# Reading a nanobody interface edit by edit: a DUF6538 domain protein from Devosia

The target is a DUF6538 domain-containing protein from the bacterial genus Devosia, possibly just one domain of it. DUF means "domain of unknown function".

Target sequence: MIHQRGPVFWFCKSVPVDLVDRLGHSDIRRSLRTSNARVARQRAWTLVLLVEDAFAVLRDEGLSPGARDALSAVLDHVMDDFDRKGSQWSSS

The site is built from helices. Its greasy part includes Leu49, Leu50, Ala54, Val57, Ala70, Leu71, Val74 and Val78. Around that sit charged residues: Asp53, Asp60, Glu61 and Asp81 are acidic, Arg43 and Lys85 basic.

The binder is a nanobody, numbered sequentially along the chain shown.

Starting nanobody: QVQLVESGGGLVRTGGSLRLSCAASGSDVSGFIAKWYRQAPGLQREWIATIASGDVVLYASSVEGRFTGSRENEETVYLYLNNLEPEDTAVYYCEVLDYDTPQSYWGQGTQVTVSS

The two are predicted to dock like this:
Amino acid sequence: MIHQRGPVFWFCKSVPVDLVDRLGHSDIRRSLRTSNARVARQRAWTLVLLVEDAFAVLRDEGLSPGARDALSAVLDHVMDDFDRKGSQWSSS
Amino acid sequence: QVQLVESGGGLVRTGGSLRLSCAASGSDVSGFIAKWYRQAPGLQREWIATIASGDVVLYASSVEGRFTGSRENEETVYLYLNNLEPEDTAVYYCEVLDYDTPQSYWGQGTQVTVSS
Repeated sequence: MIHQRGPVFWFCKSVPVDLVDRLGHSDIRRSLRTSNARVARQRAWTLVLLVEDAFAVLRDEGLSPGARDALSAVLDHVMDDFDRKGSQWSSS
Repeated sequence: QVQLVESGGGLVRTGGSLRLSCAASGSDVSGFIAKWYRQAPGLQREWIATIASGDVVLYASSVEGRFTGSRENEETVYLYLNNLEPEDTAVYYCEVLDYDTPQSYWGQGTQVTVSS
């Protein structure tokens, strides 16, 4: 689920075989943007919840072609938000 | 402490529309994900939408095309319910996931009742 890669922890989740074609990837990888293992675990659990929501969507009949792009956008937004919080919140 | 307040529920006819809102009060949470759930009597709670930003929303297939989630500000999340059917009758819950604490916060729910 998480591992350290250089100075920061990374999230890694395998995509279920039945969803690889729909998602276009065999796994989901994102930097957790932190070197603190406790923070990394907390962020990883948030990402697991988002990914499981997306997997449920991808398994449903009638899913639009945009669901794959929506998952990617959600994950990217959360990663960008981790960066904003790290820099902006330290000044407050 | 974060307080969530859902509102906008009510009684509406089949084919009608409602706008649900979920507001975080006393919160400085700028980095969160919002989710909407619903629970009909005697059934398990059902996830229906996940909202990361105003344009970035995941929908369950049961509501895709009929419901629209959006996030106007970092403090308010909306769920627009369109083309409502009696099977949409449920208590609708908002969950906010703060990724830094981390904590999830739940509202007390808002009742939506769709009459035929």

In the starting model, CDR1 and CDR2 cover the greasy part and CDR3 reaches over Leu49, Thr46 and Lys85. The binder's Lys35 forms a salt bridge with the target's Asp53.

Everything here about structure and binding is a model's reasonable guess, not a lab measurement. Each mutant is compared with the parent sequence, meaning the best design so far, and an edit is carried forward only if it is predicted to improve on that parent.

## I33P + L58F

Ile33 in CDR1 packs against the target's Leu50 and Val78. Leu58, at the end of CDR2, sits against Asp53, Ala54, Ala70 and Val74. This mutant puts a rigid proline at 33 and a bulky aromatic ring at 58.

Predicted affinity for the target after I33P + L58F: reduced. The parent sequence stays. The model offers no dependable placement for either new side chain, so the contacts can't explain the loss. Proline's rigidity and phenylalanine's size are both plausible culprits, and nothing here separates them.

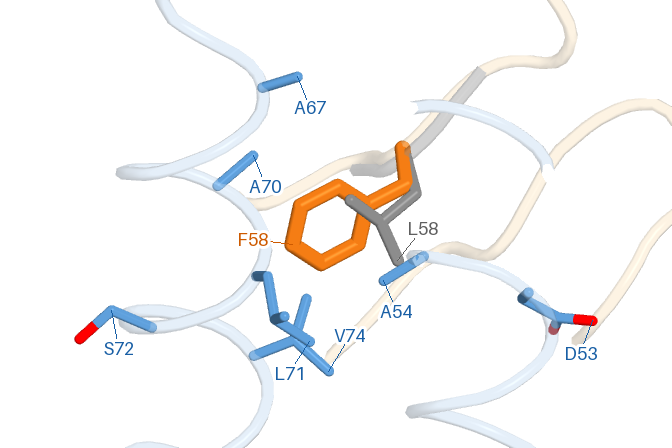
L58F laid onto the earlier design's pose, with the old side chain gray, the new one orange and target residues including Ala54, Ala70 and Val74 blue. These views use one predicted model apiece and draw its polar contacts as dashes; the text counts only contacts that most of the models share.

## S30D

Ser30 is in CDR1, at the edge of the interface, with only slight contact with the target's Lys85 and Trp89. The edit adds a negative charge.

Shown here is the binder carrying S30D, which is predicted to roughly match the parent sequence in binding the target. It isn't carried forward. Asp30 does gain a modelled salt bridge and a backbone hydrogen bond to the target's Arg84. Perhaps that gain is offset by the cost of taking charged groups out of water.

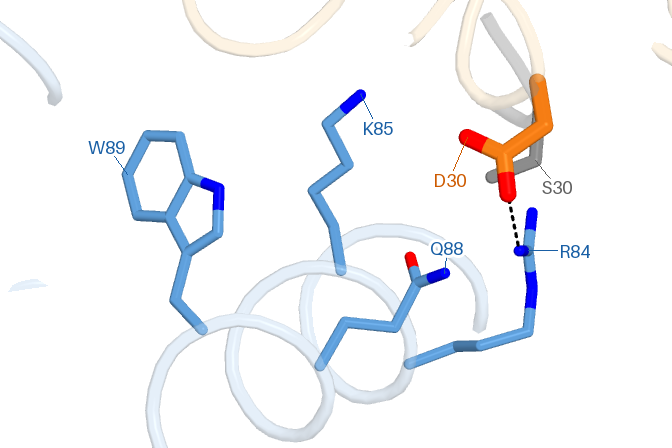
Close-up of S30D near the target's Arg84, Lys85 and Trp89.

## Y99D

Tyr99 in CDR3 lays its ring against the target's Thr46 and Phe82 and hydrogen-bonds to Asp81. Aspartate is smaller, has no ring and carries a negative charge.

If the binder takes on Y99D, its engagement with the target will likely be impaired, so the parent sequence stays. The new interface isn't modelled clearly enough to read contacts. A likely reason is that the edit removes the aromatic packing and brings a negative charge near the target's own Asp81.

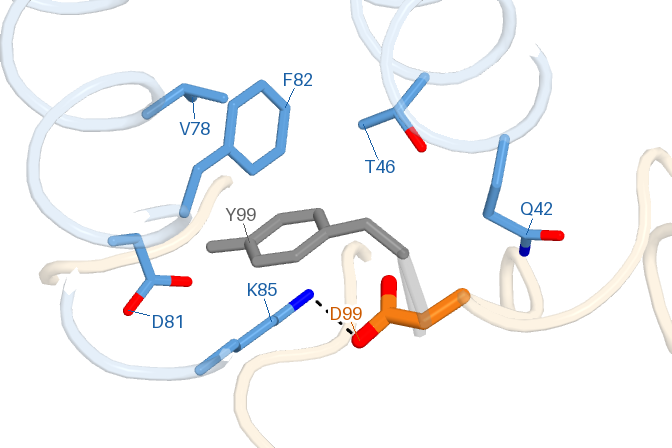
Close-up of Y99D with the target's Thr46, Asp81, Phe82 and Lys85.

## V56A + Y99S

Position 99 comes up again, this time as a small, uncharged serine. Alongside it, Val56 in CDR2, which packs on the target's Ala73 and Val74, is trimmed to alanine.

Against the parent sequence, V56A + Y99S is predicted to leave the binder a better binder, and both edits carry forward. Ala56 keeps its two contacts and adds His77. Ser99 makes a backbone hydrogen bond to Thr46 and another hydrogen bond to Lys85. Nearby, the binder's Thr101 gains contacts with Gln42 and Thr46, while Leu97 loses its packing on Leu49. Smaller side chains may allow a closer fit, but the pair can't be split.

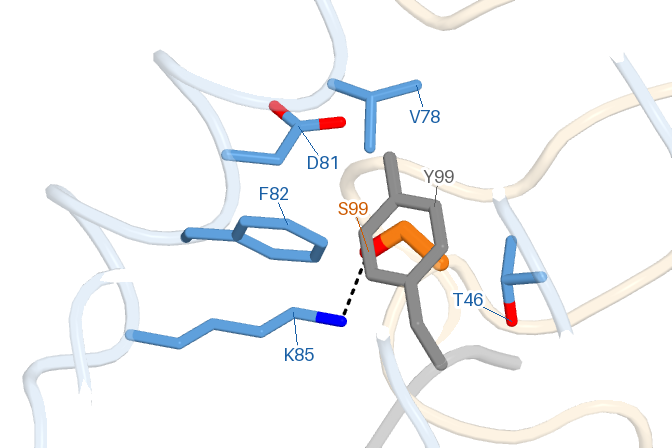
Close-up of Y99S with the target's Thr46, Asp81, Phe82 and Lys85.

## G31D + D100N

Gly31 in CDR1 lies near the target's Asp81 with little real contact. Asp100 in CDR3 now forms a salt bridge with the target's Arg43. The mutant adds a negative charge at 31 and removes one at 100.

Predicted affinity for the target after G31D + D100N: reduced. The parent sequence stays. No reliable new contacts can be read. On charge alone, both edits look unfavorable: Asp31 would sit near an acidic residue, and Asn100 can't pair with Arg43 as an ion. Their shares are unknown.

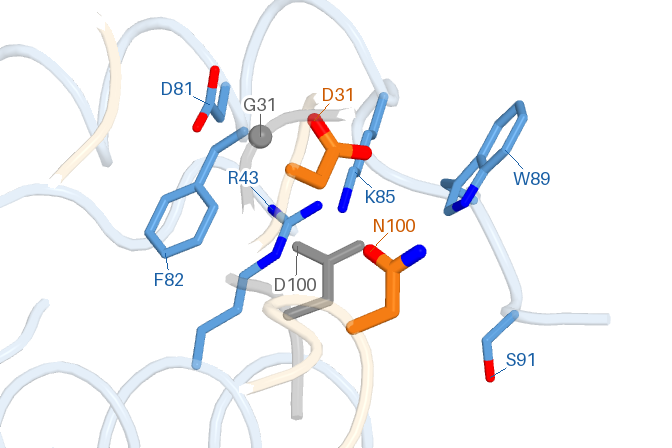
G31D and D100N laid onto the earlier design's pose, near the target's Arg43, Asp81 and Lys85.

## V29F + P102A

Val29 in CDR1 has no steady contact with the target. Pro102 in CDR3 packs on the target's Trp45. The edits enlarge the first and simplify the second.

Shown here is the binder carrying V29F + P102A, which is predicted to outperform the parent sequence in binding the target. Both edits carry forward. Phe29 still touches nothing steadily. Ala102 keeps Trp45 and adds packing and a backbone hydrogen bond to Thr46. Leu97 regains Leu49 and Asp98 gains a backbone hydrogen bond to Thr46, while Thr101 loses its contacts. Alanine restricts the backbone less than proline, which may help the loop settle, though V29F could also contribute.

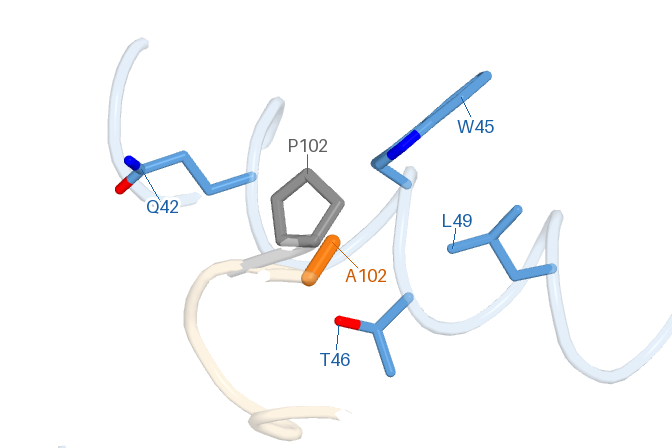
Close-up of P102A with the target's Trp45, Thr46 and Leu49.

## I33N + A56I

Ile33 still packs on the target's Leu50 and Val78, and Ala56 on Ala73 and Val74. Here 33 becomes polar and 56 becomes large.

If the binder takes on I33N + A56I, its engagement with the target will likely be severely impaired. The parent sequence stays. The modelled interface is too uncertain to interpret in detail. Asparagine is a poor match for a greasy surface, and isoleucine may crowd position 56, but the two effects are not separated.

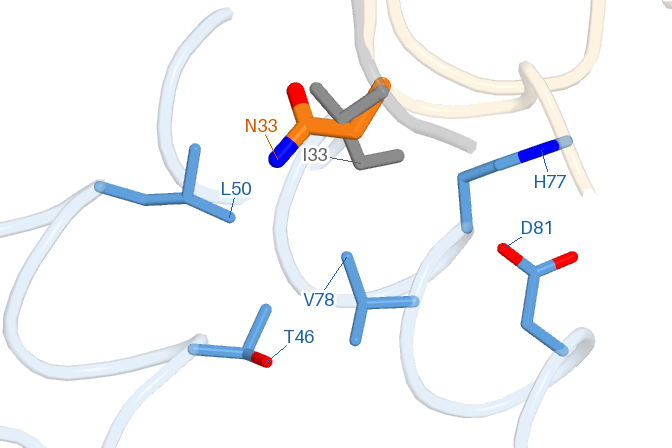
I33N laid onto the earlier design's pose, near the target's Leu50, His77 and Val78.

## I33T + L58I

Threonine now replaces Ile33 at the same Leu50 and Val78 contact. Leu58, which in this parent packs on the target's Ala54, Ala67 and Ala70, becomes isoleucine, equally greasy but differently branched.

Against the parent sequence, I33T + L58I is predicted to leave the binder a far poorer binder, and neither edit is kept. The new contacts can't be read with confidence. Threonine's smaller, partly polar side chain may suit the greasy patch less well, but this mutant alone can't clear L58I.

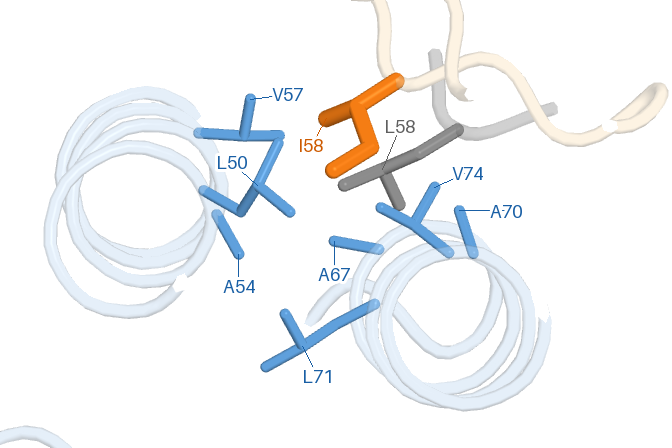
Close-up of L58I in this double mutant, with the target's Ala54, Ala70, Leu71 and Val74.

## L97Y

Leu97 in CDR3 packs on the target's Leu49. Tyrosine is larger, aromatic and has a polar hydroxyl.

Predicted affinity for the target after L97Y: strongly reduced. The parent sequence stays. No trustworthy placement emerges for Tyr97. As a single edit, it points to position 97 itself, where tyrosine's bulk is probably hard to accommodate.

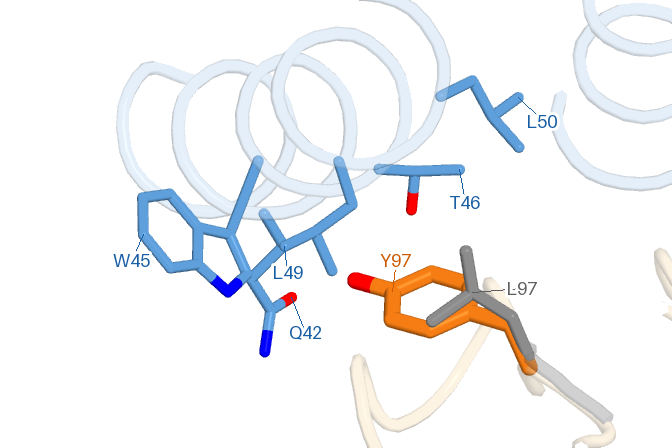
L97Y laid onto the earlier design's pose, near the target's Trp45, Thr46 and Leu49.

## D98L + S99R

Asp98 in CDR3 forms a salt bridge with the target's Lys85 and a backbone hydrogen bond to Thr46. Ser99 also bonds to Thr46 through its backbone, and contacts Asp81. The edits make 98 greasy and 99 long and positive.

Shown here is the binder carrying D98L + S99R, which is predicted to fall far short of the parent sequence in binding the target. Neither edit is kept, and the new contacts are unclear. Losing the negative partner for Lys85 is one likely cost. Arginine might have been expected to like Asp81, but any such benefit doesn't rescue the pair.

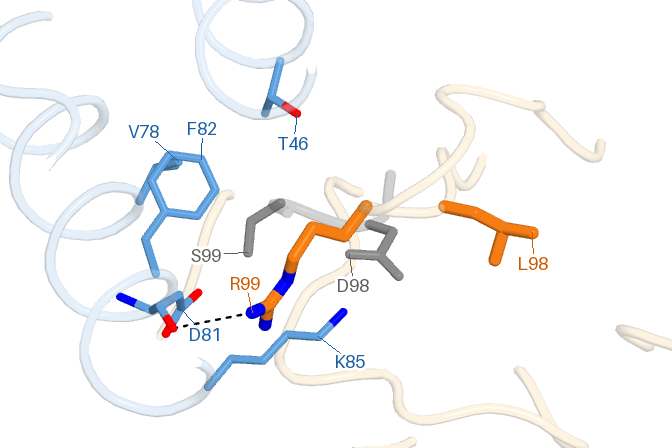
Close-up of D98L and S99R with the target's Thr46, Asp81 and Lys85.

## L58I

This is the isoleucine edit at 58 on its own, with Ile33 intact. The old leucine packs on the target's Ala54, Ala67 and Ala70.

If the binder takes on L58I, its engagement with the target will likely be enhanced, and the edit carries forward. Ile58 keeps Ala54 and Ala70, gives up Ala67, and picks up Leu71 and Val74. Its branching probably suits this greasy pocket better. The result also suggests that I33T was the damaging half of the earlier pair.

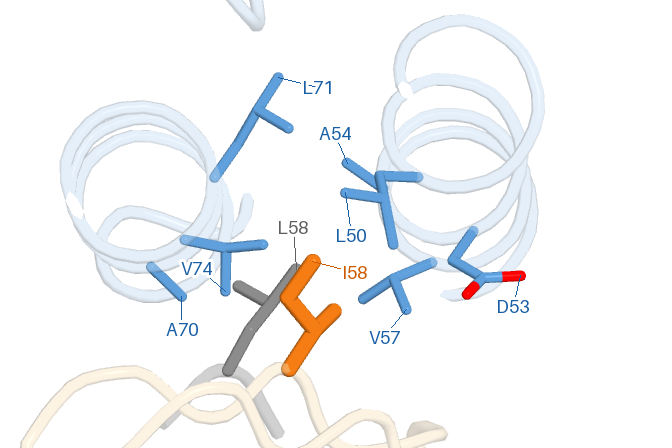
Close-up of L58I with the target's Ala54, Ala70, Leu71 and Val74.

## A52Y + L97F

Ala52 in CDR2 packs on the target's Val74 and His77 and makes a backbone hydrogen bond to His77. Leu97 still packs on Leu49. Both residues become large aromatics.

Against the parent sequence, A52Y + L97F is predicted to leave the binder a far poorer binder. The parent stays, and the model gives no settled contacts. Excess bulk is the simplest guess, without saying which ring does more harm.

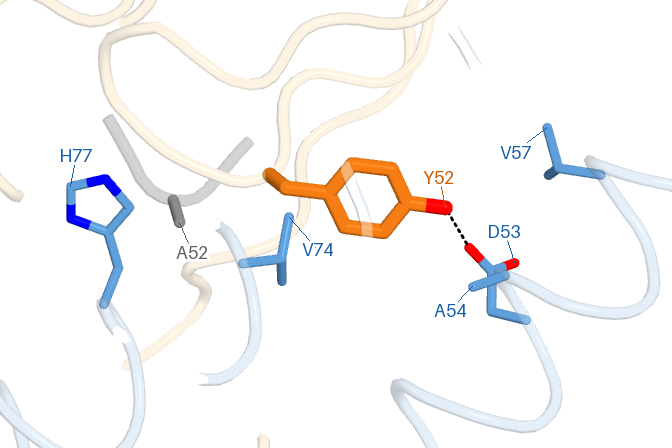
Close-up of A52Y with the target's Ala54, Val74 and His77.

## S53L + A102H

Ser53 in CDR2 only grazes the target's His77, and Ala102 packs on Trp45. The edits bring in a greasy leucine and a larger, polar histidine.

Predicted affinity for the target after S53L + A102H: strongly reduced. The parent sequence stays. Leu53 now packs on Phe82 and His102 keeps Trp45, but the whole binder shifts. Ile33 trades Val78 for Thr46 and Leu49, and Ala52 loses its bond to His77. The larger side chains may force that move, though either could be responsible.

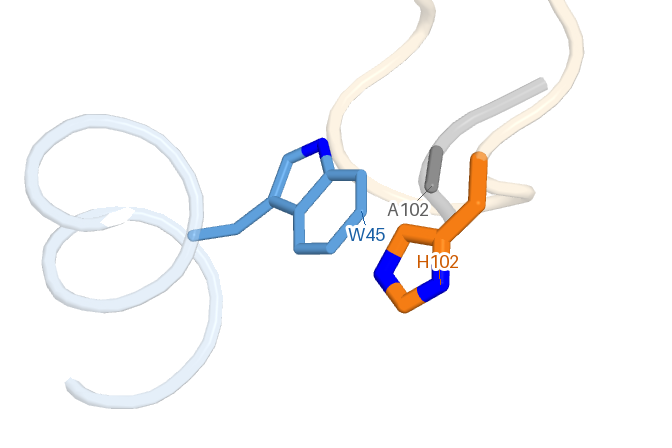
Close-up of A102H at the target's Trp45, with the old binder laid onto the new pose.

## L97I + D100E

Leu97 packs on the target's Leu49. Asp100 pairs with Arg43 and packs on Lys85. Both edits are conservative: greasy for greasy, acid for acid.

Shown here is the binder carrying L97I + D100E, which is predicted to perform about the same as the parent sequence in binding the target. It isn't carried forward. Ile97 still packs on Leu49, and Glu100 keeps the salt bridge to Arg43 and the contact with Lys85. Preserved chemistry plausibly explains the preserved binding.

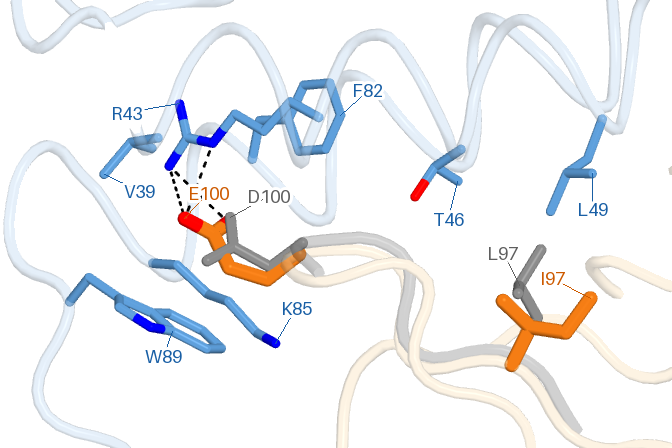
Close-up of L97I and D100E with the target's Arg43, Leu49 and Lys85.

## T50I + I58F

Thr50 in CDR2 hydrogen-bonds to the target's Asp53. Ile58 fills the pocket around Ala54, Ala70, Leu71 and Val74. The mutant makes 50 fully greasy and 58 aromatic.

If the binder takes on T50I + I58F, its engagement with the target will likely be severely impaired, so the parent sequence stays. Ile50 packs on Leu50 and Val74, and Phe58 touches plenty of the pocket, including Val57 and Ala67. More greasy contact clearly isn't enough here. The lost hydrogen bond to Asp53 is a likely cost, with Phe58's bulk a possible second one.

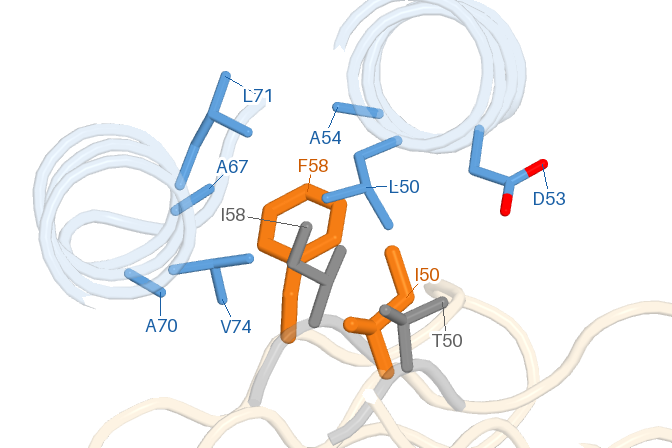
Close-up of T50I and I58F with the target's Asp53, Ala54, Leu71 and Val74.

## A56V + D100S

Ala56 packs on the target's Ala73 and Val74, while Asp100 pairs with Arg43 and packs on Lys85. Valine returns at 56, and serine removes the charge at 100.

Against the parent sequence, A56V + D100S is predicted to leave the binder a far poorer binder. Neither edit is kept. Val56 holds the same contacts as alanine, but Ser100 has only weak ones, and Asp98 loses its salt bridge to Lys85. New touches on Trp89 don't compensate. Lost charge pairing is the likeliest reason, though A56V isn't cleared.

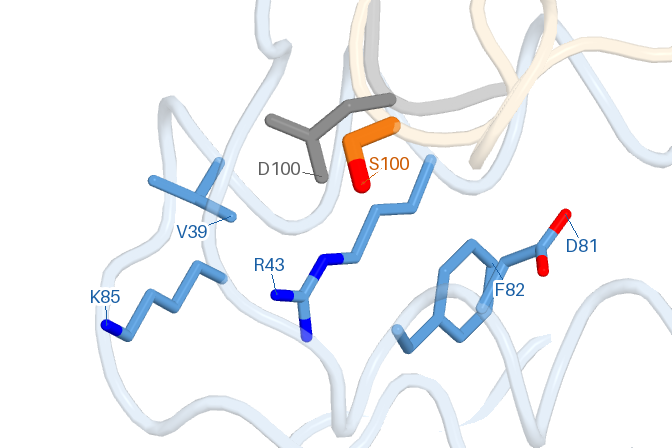
Close-up of D100S with the target's Arg43, Asp81 and Lys85.

## D55I + I58V

Asp55 in CDR2 has slight contact with the target's Ala73. Ile58 sits in its greasy pocket. The edits swap a charge for grease at 55 and shorten the side chain at 58.

Predicted affinity for the target after D55I + I58V: strongly reduced. The parent sequence stays. Ile55 packs on His77, but Val58 reaches only Asp53 and Ala54, and the binder shifts on the site. Valine may be too small to fill the pocket, though D55I could equally drive the shift.

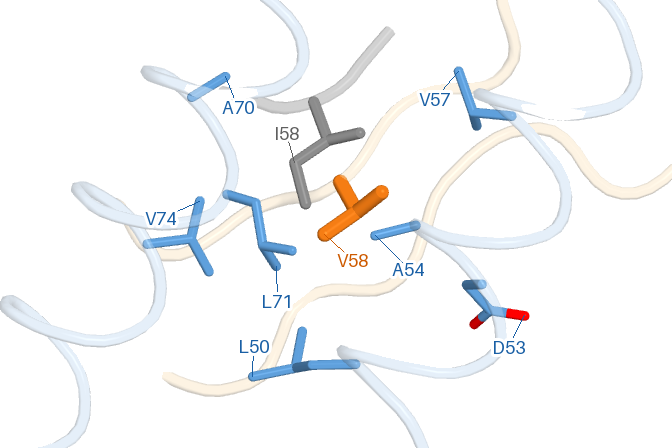
Close-up of I58V with the target's Ala54, Ala70, Leu71 and Val74.

## Y59F + L97Y

Tyr59, beside the pocket residue in CDR2, lightly touches the target's Val57. Leu97 packs on Leu49. The first edit removes a hydroxyl, and the second repeats tyrosine at 97.

Shown here is the binder carrying Y59F + L97Y, which is predicted to perform far worse than the parent sequence in binding the target. Neither edit is kept, and no clear contacts emerge. L97Y was already harmful alone, so it probably accounts for much of this. Y59F remains unjudged.

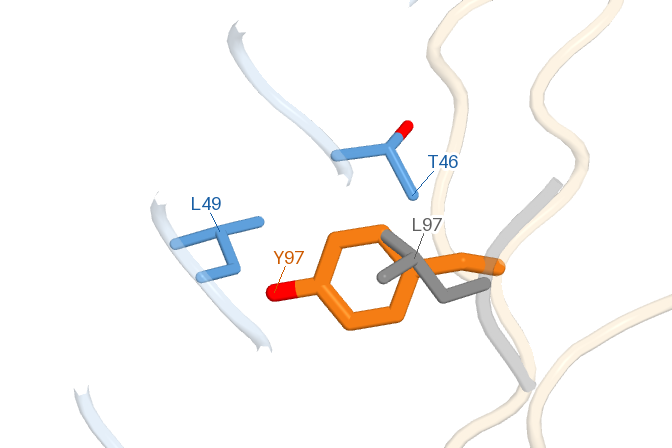
L97Y laid onto the earlier design's pose, near the target's Thr46 and Leu49.

## G31F

Gly31 in CDR1 has slight contact with the target's Asp81 and Lys85. Phenylalanine puts a large ring where there was no side chain.

If the binder takes on G31F, its engagement with the target will likely be severely impaired, and the parent sequence stays. Phe31 finds only faint contact with Lys85 and Trp89, and Ala52 loses its backbone hydrogen bond to His77. Those changes look too small to explain so large a drop. Crowding by the ring is only a guess.

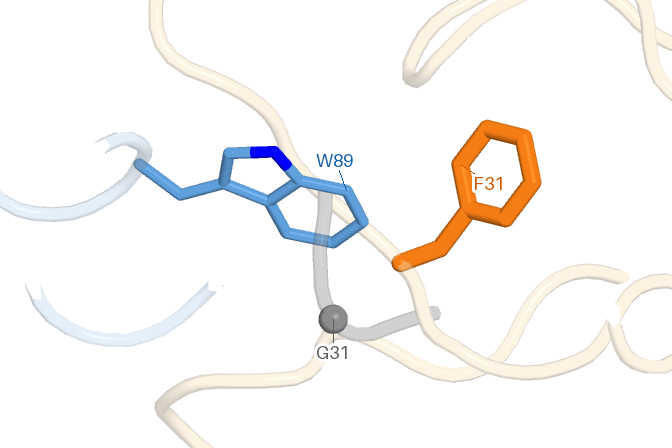
Close-up of G31F near the target's Trp89, with the old binder laid onto the new pose.

## The best design, and what this target wants

The overall best is the parent sequence that L58I produced, carrying V29F, V56A, L58I, Y99S and P102A. It is predicted to bind far better than the starting nanobody, with moderate confidence in its modelled interface.

Final nanobody: QVQLVESGGGLVRTGGSLRLSCAASGSDFSGFIAKWYRQAPGLQREWIATIASGDAVIYASSVEGRFTGSRENEETVYLYLNNLEPEDTAVYYCEVLDSDTAQSYWGQGTQVTVSS

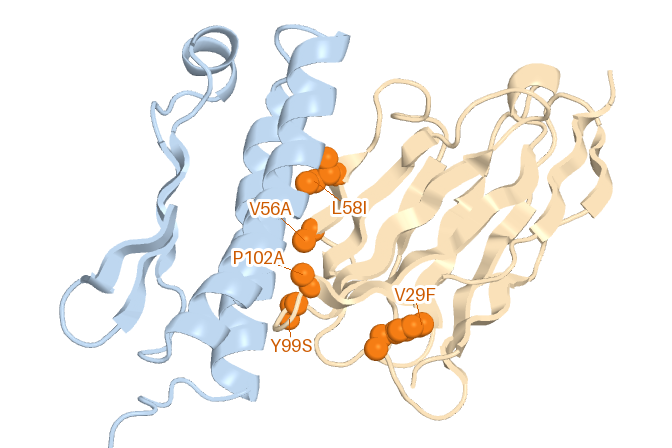
The whole final complex, with the target pale blue, the binder pale orange and the side chains that differ from the start as orange spheres.

The predictions favor a snug greasy core ringed by matched charges. At 33, keep isoleucine against Leu50 and Val78; proline, asparagine and threonine all appear in losing mutants, though always with a partner edit. At 58, isoleucine has the clearest support. Phenylalanine and valine do poorly, again only in pairs.

At 97, use leucine against Leu49. Isoleucine looks tolerable, while tyrosine fails alone and phenylalanine fails in company. Keep 52 and 56 small, with the caveat that their larger replacements were never tested alone.

For charge, keep an acid at 100 for Arg43 and Lys85, and aspartate at 98 for Lys85. Keep Lys35 and Thr50 facing Asp53. At 99, small uncharged serine is favored, and aspartate is not. Alanine at 102 fits beside Trp45. Leave glycine at 31.

Above all, avoid oversized rings in the tight spots, polar groups against the greasy core, and trading a charge pair or hydrogen bond for extra grease. One loose end is the binder's Glu64, which sits near the target's Glu61. Those like charges may repel, and no edit here tests that position.